The binder, a nanobody, covers a largely helical surface on a DksA/TraR C4-type zinc finger domain-containing protein from Streptomyces. Charged and hydrophobic side chains mingle there, and a short loop completes the site. Nothing here has been measured: the structures and all effects on binding are computed predictions.

The target sequence is: MAGLAPNELDALRENLEEQRRFRIEQLREFGEPSPARAVRLREQRSAGQQEVHLRLAATARMVLADVEAALERMDRGRYGNCHRCARPIPLDRLEIVPQARYCVRCHQAREAER

The starting nanobody is: EVQVVESGGGLVQPGGSLRLSCAASGFTSNIPDYIIAWYRQAPGNQHERVAIIIFRTITYYRDSVKGRFTISRDNAKNTGYLQMNSLKSEDTAVYYCATTGLKGFGGSGRFDYWGQGTQVTVSS

In silico complex, binder last:
Amino acid sequence: MAGLAPNELDALRENLEEQRRFRIEQLREFGEPSPARAVRLREQRSAGQQEVHLRLAATARMVLADVEAALERMDRGRYGNCHRCARPIPLDRLEIVPQARYCVRCHQAREAER
Amino acid sequence: EVQVVESGGGLVQPGGSLRLSCAASGFTSNIPDYIIAWYRQAPGNQHERVAIIIFRTITYYRDSVKGRFTISRDNAKNTGYLQMNSLKSEDTAVYYCATTGLKGFGGSGRFDYWGQGTQVTVSS
Repeated sequence: MAGLAPNELDALRENLEEQRRFRIEQLREFGEPSPARAVRLREQRSAGQQEVHLRLAATARMVLADVEAALERMDRGRYGNCHRCARPIPLDRLEIVPQARYCVRCHQAREAER
Repeated sequence: EVQVVESGGGLVQPGGSLRLSCAASGFTSNIPDYIIAWYRQAPGNQHERVAIIIFRTITYYRDSVKGRFTISRDNAKNTGYLQMNSLKSEDTAVYYCATTGLKGFGGSGRFDYWGQGTQVTVSS
């Protein structure tokens, strides 16, 4: 595992678990409501508020998927290397984005290709 | 527009305490989905990360301040705090509060919003 000490891995797992809990909470708040709740929300929200909530839910789903994939990599002993260049992702980056698949350089390269 | 404003800096003697505040406004979400970080810069030096709080409870500290500084946040007020105890002359710097939006936290890890800084001076 990318040169991470056991205490560093433990802290990153806790970070990922907190991220998972937070994103699940976001999806409960802004995800697909029941039909009855959807009617009440449309009556209470502006079109702009609904657009913001949909964007938050979409982002939460994307991040949650990445978090769960990162936990799986951690369980398999494959966590912490960039998926593009294979080099270790710096601890400073993993502390902020523990679900990251790419180092900063490779992440930026992928953003430029889109 | 997101705005970040620091306060609470000042002059203290070695061994003293200060509490810095970071007031953030202009976010589009009522649910906290951001990071509050404190950086500092002494003259001639690069910015260095002092402390960071992620969501409610995940914290990281620079080794030189661990045990002396405590980062916290009050989400109802959109305010972060840095309690600085047992201050040393080496802690003299301009302290900056930084935060990121939803996209930055989800991918880049960059801080998009920075305050103007507050001076902390530790001098006998």

Numbering is sequential along each chain and follows no antibody scheme. At the outset, the binder's CDR1 lies against target F22, E29 and F30, CDR2 runs along the helix bearing E18 and reaches E95 and I96, and CDR3 meets L56 and R93. Each step alters the current lead, the best binder so far, and is compared with it.

The first step pairs K to L at position 103 with G to Y at position 107, both in CDR3. Predicted binding is stronger, and both are kept. The lysine has no lasting partner, whereas leucine rests against target L56. The tyrosine retains glycine's backbone hydrogen bond to target R93, settles among V63, V97, Q99 and H107, and hydrogen bonds to D66. Both plausibly bury more surface, but their shares cannot be separated.

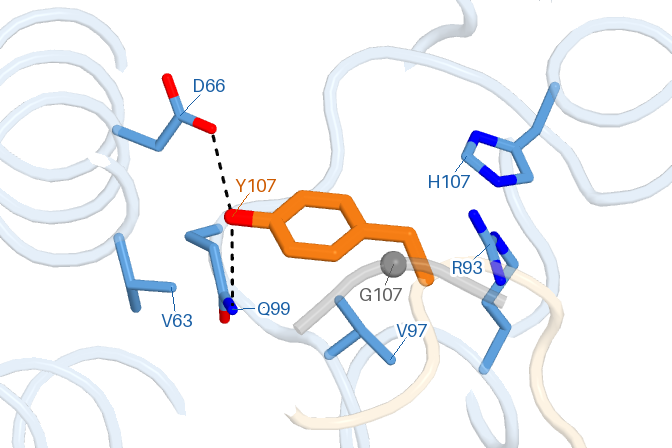
G to Y at position 107, with the old residue gray, the new one orange, and target V63, D66, R93, V97, Q99 and H107 blue. Here and below, any dashes link polar atoms that lie close in one sampled model; the description keeps to bonds found in a majority of the models.

Next, in CDR2, comes R to Y at position 56, which ranks far worse. The arginine forms a salt bridge with target E18, which tyrosine cannot do. That loss may matter in this background, but the variant cannot be placed reliably on the target.

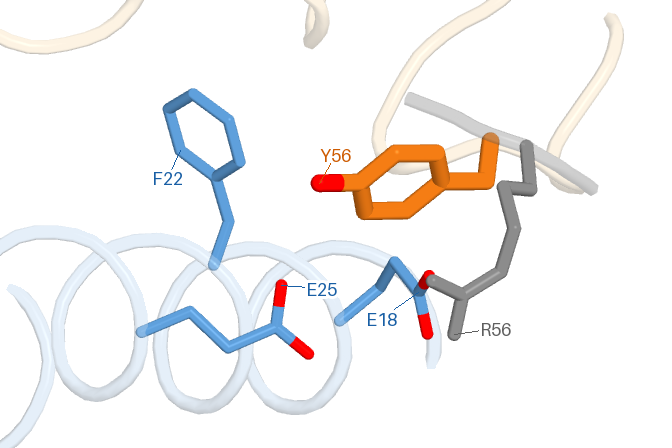
R to Y at position 56, overlaid on the lead's pose near target E18, F22 and E25.

With Y to T at position 107 and F to W at position 111, predicted affinity is lower. Either ring at 111 lies against target I96, while threonine only grazes D66, R93, V97 and H107. Its short reach is the likelier cause.

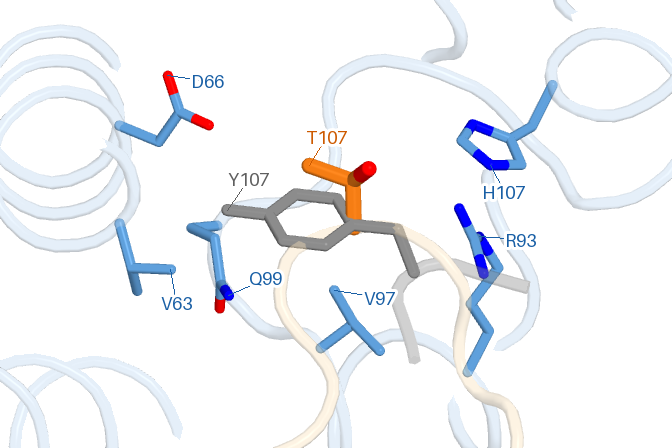
Y to T at position 107, among target D66, R93, V97 and H107.

Combining Y to F at position 60, in CDR2, with Y to P at position 107 makes predicted binding much weaker. Phenylalanine keeps target E95 and touches A11, but lacks the hydroxyl that bonds to N15. Proline preserves only the contacts with target R93 and H107, and binder R56 loses its salt bridge.

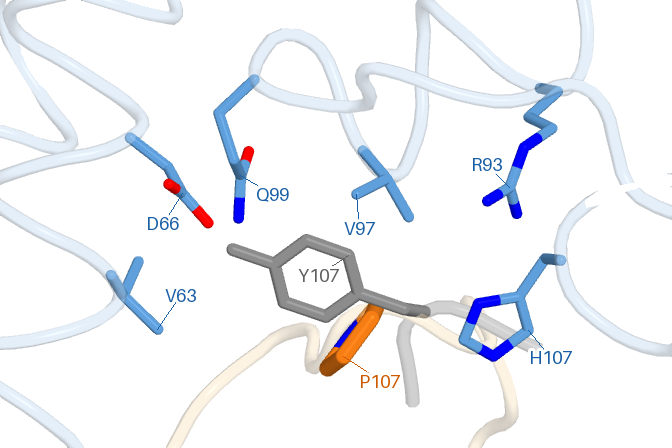
Y to P at position 107, with target V63, D66, R93 and H107.

I to V at position 31, in CDR1, together with Y to R at position 107, is expected to reduce affinity. Valine holds target F22 and F30 but misses E29. Arginine touches target M62 and forms a salt bridge with D66, yet gives up the ring's packing and approaches the like charge of target R101, which may offset the new pairing.

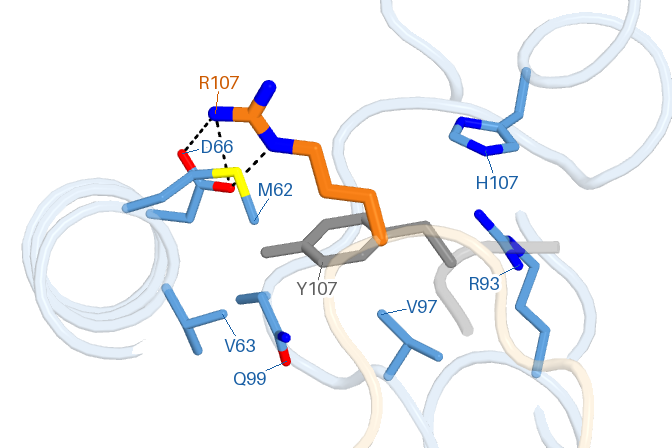
Y to R at position 107, near target M62, V63, D66 and R93.

The following step makes I to W at position 31, I to F at position 52 and Y to H at position 60. The predicted effect is strongly negative. In the lead, these residues meet target F22, I96 and N15 respectively, among others. The bulkier replacements at 31 and 52 might crowd the interface, but no trustworthy arrangement emerges to confirm it.

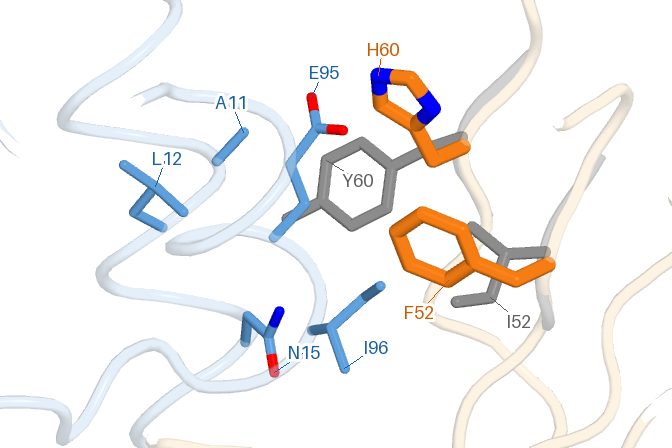
Y to H at position 60 and I to F at position 52, overlaid on the lead's pose beside target N15, E95 and I96.

Within CDR3, L to V at position 103, Y to R at position 107 and F to Y at position 111 together rank far worse. They alter the side chains covering target L56, V97 and I96 all at once. The variant's placement is too uncertain to single out a cause.

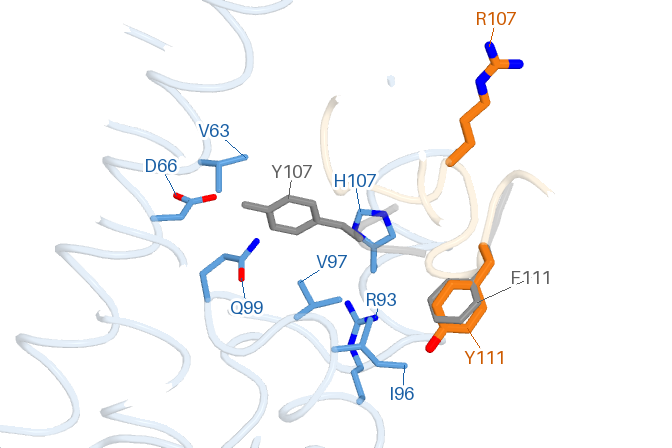
Y to R at position 107 and F to Y at position 111, superimposed on the lead's pose near target D66, I96 and V97.

For I to L at position 54, in CDR2, predicted affinity is much lower. Isoleucine brushes target N15 and E95, and leucine only E95. The larger changes lie elsewhere: binder Y34, R56 and L103 lose target F22, E18 and L56 respectively, suggesting that the altered branching shifts how this lead sits.

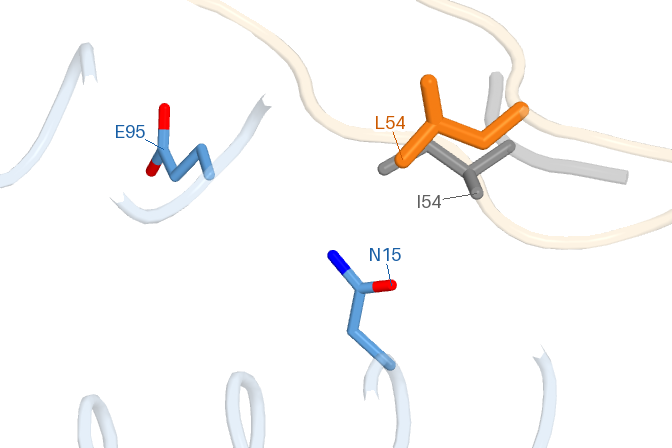
I to L at position 54, beside target N15 and E95.

Another step joins I to Q at position 35, Y to V at position 107 and G to P at position 109, and predicted binding is far weaker. It removes the tyrosine ring, makes a CDR1 contact with target I96 polar, and probably stiffens CDR3 near R93. Any of these could hurt, and there is no dependable structure to decide among them.

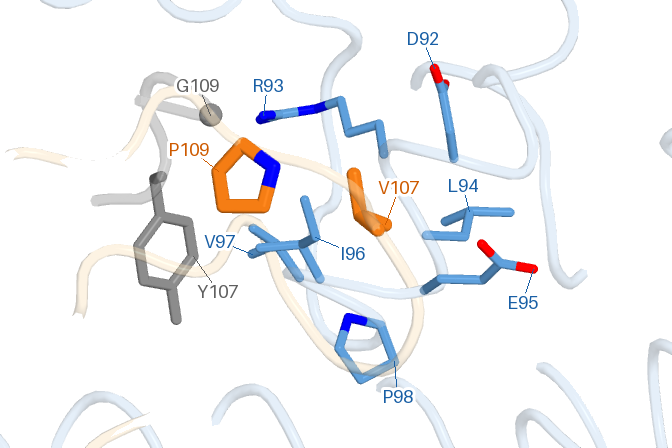
Y to V at position 107 and G to P at position 109, overlaid on the lead's pose near target R93, I96 and V97.

Then come I to L at position 54, R to Y at position 56 and R to E at position 110. The combination ranks better and becomes the current lead. Leucine now sits against target N15. Tyrosine trades the salt bridge for packing along target E18, R21 and F22 and a hydrogen bond to E25, while binder residues 55 to 58 gain backbone hydrogen bonds with E18. Position 110 gives up a glancing contact with target Q108, and binder I31 leaves F22. Each CDR2 substitution fares badly alone, so they may reseat the loop jointly, though the charge reversal in CDR3 could also contribute.

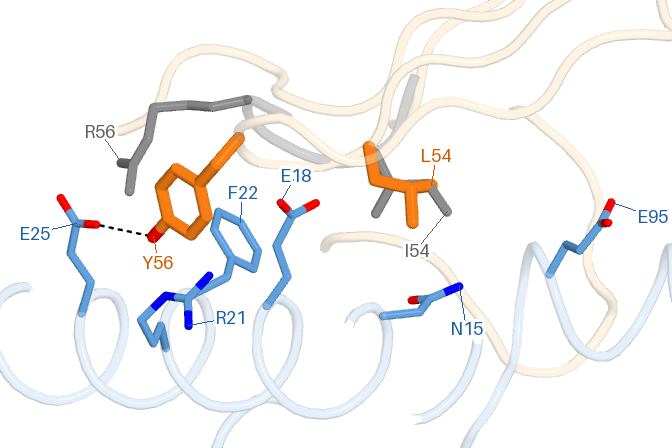
R to Y at position 56 and I to L at position 54, with target N15, E18, R21, F22 and E25.

On this lead, Y to H at position 56 with I to R at position 58 is expected to reduce affinity sharply. Arginine forms salt bridges with target E14 and E18, where isoleucine packs, but histidine finds no stable partner and the backbone bonds to E18 disappear. Charge pairing apparently cannot replace that close fit.

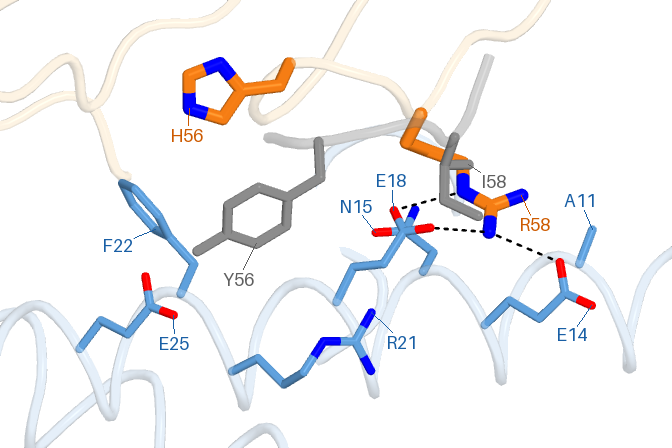
I to R at position 58 and Y to H at position 56, facing target E14, E18, R21 and F22.

G to N at position 101, in CDR3, has a positive predicted effect and is carried forward. Neither residue steadily touches the target. Binder T57 gains a hydrogen bond to target E18 while binder F55 loses its backbone one, so the contacts offer no clear explanation.

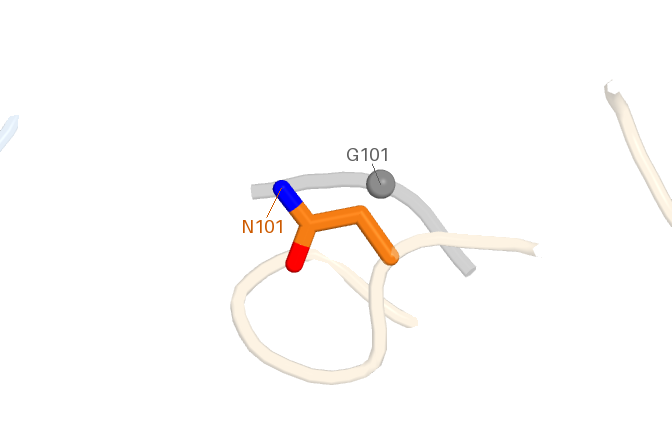
G to N at position 101, with no target residue near enough to draw.

With S to F at position 108, predicted binding is much weaker. Serine skims target R93, V104 and H107. Phenylalanine leans on that histidine, but binder Y107 loses target V97 and Q99, as though the new ring displaces its neighbour.

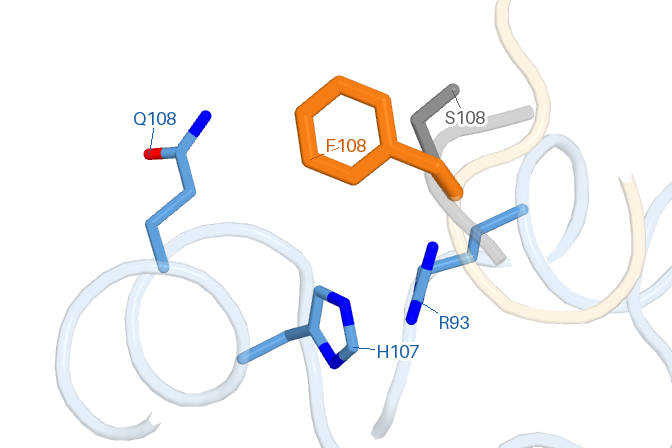
S to F at position 108, near target R93, H107 and Q108.

Changing P to F at position 32, Y to K at position 60 and F to I at position 111 leaves predicted affinity far lower. The proline has no regular contact, while the original rings at 60 and 111 cover target E95 and I96. Losing them may be costly, but the new contacts cannot be modelled with confidence.

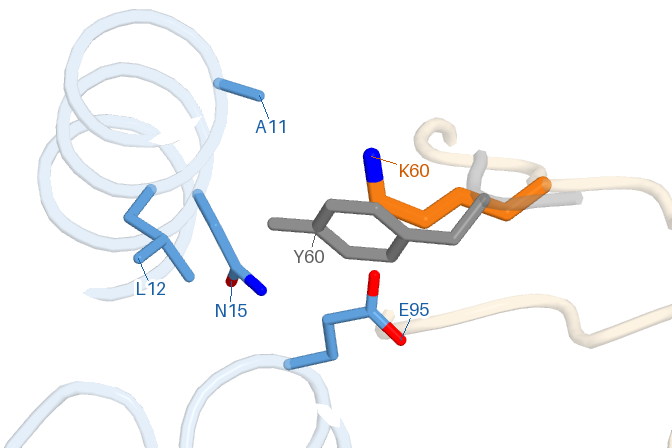
Y to K at position 60, with target A11, L12, N15 and E95.

Y to F at position 60 plus Y to V at position 107 ranks far worse. Phenylalanine stays on target E95 without the bond to N15. Valine exchanges the tyrosine's whole network for a backbone hydrogen bond to target H107, and binder F55 and Y56 slip off target E18.

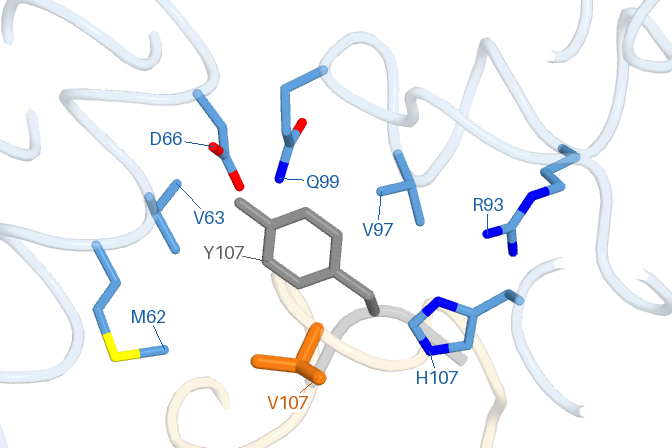
Y to V at position 107, among target V63, D66, V97 and H107.

After G to H at position 109, predicted affinity is essentially unchanged, and the lead keeps its glycine. Where glycine lightly touches target R93, I96 and V97, histidine meets V104 and hydrogen bonds to Q108. Binder F105 and G106 also gain backbone bonds, yet these additions bring no evident benefit.

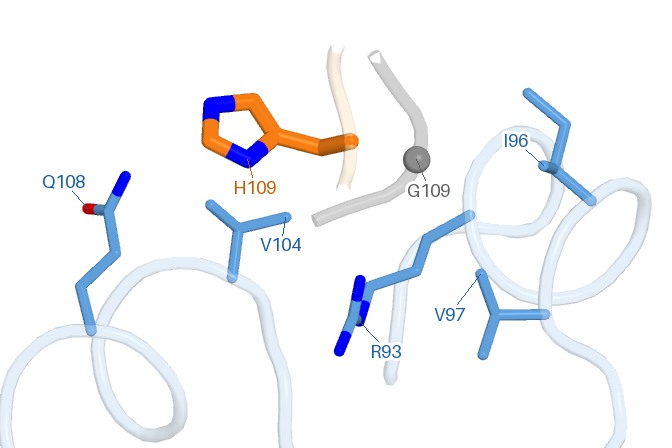
G to H at position 109, beside target R93, V104 and Q108.

The substitution I to L at position 58 has a strongly negative predicted effect. Leucine keeps target E14, N15 and the backbone bond to E18, but no longer packs against that glutamate. Binder F55 loses its packing there too, and binder T57 a hydrogen bond, so isoleucine's branching probably helps seat the loop.

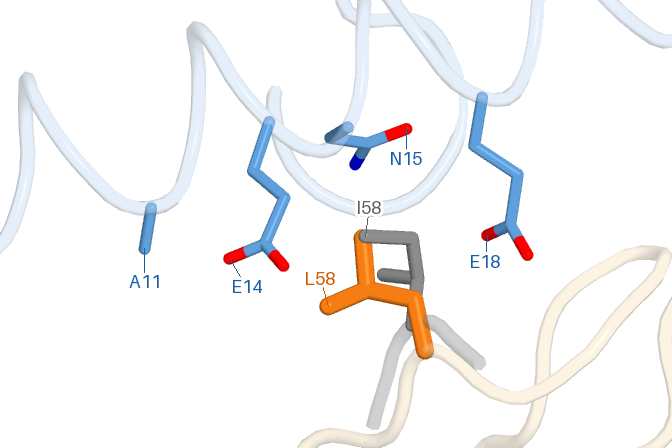
I to L at position 58, against target A11, E14, N15 and E18.

The best design overall is therefore the lead established by G to N at position 101, which also carries L54, Y56, L103, Y107 and E110. It ranks far better than the start, and its interface is predicted with confidence.

Its sequence is: EVQVVESGGGLVQPGGSLRLSCAASGFTSNIPDYIIAWYRQAPGNQHERVAIILFYTITYYRDSVKGRFTISRDNAKNTGYLQMNSLKSEDTAVYYCATTNLLGFGYSGEFDYWGQGTQVTVSS

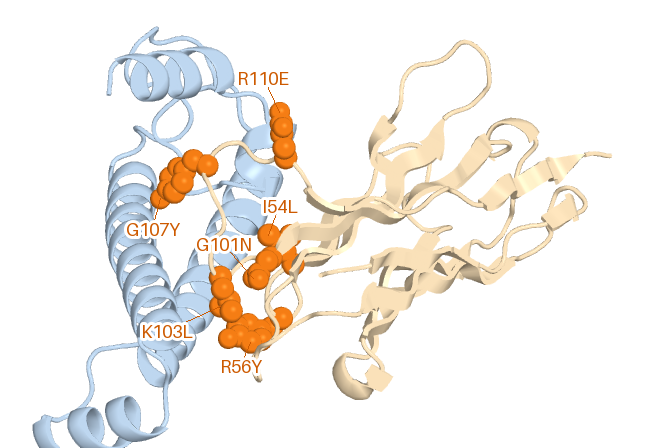
The final complex, with the target pale blue, the binder pale orange and side chains that differ from the start as orange spheres.

The predictions favor a binder that grips the helix around target E18 with CDR2 and covers the patch around V63, D66 and V97 with CDR3. In CDR2, that means aromatic F55 and Y56, branched I58 and a backbone close enough to bond with target E18. Binder L54 and Y56 are favored only as introduced together with E110. In CDR3, position 107 suits tyrosine, whose ring packs while its hydroxyl can reach target D66, and leucines at 102 and 103 cover target F22, F30 and L56. Between these regions, hydrophobic binder I52, F105 and F111 surround target I96, framework R49 pairs with target E95, and binder Y60 bonds to target N15.

The predictions disfavor bulk at binder position 108, leucine at 58, and every tested combination that replaces Y60 or Y107. They also caution against trading snug packing for salt bridges, or assuming that a conservative substitution is harmless.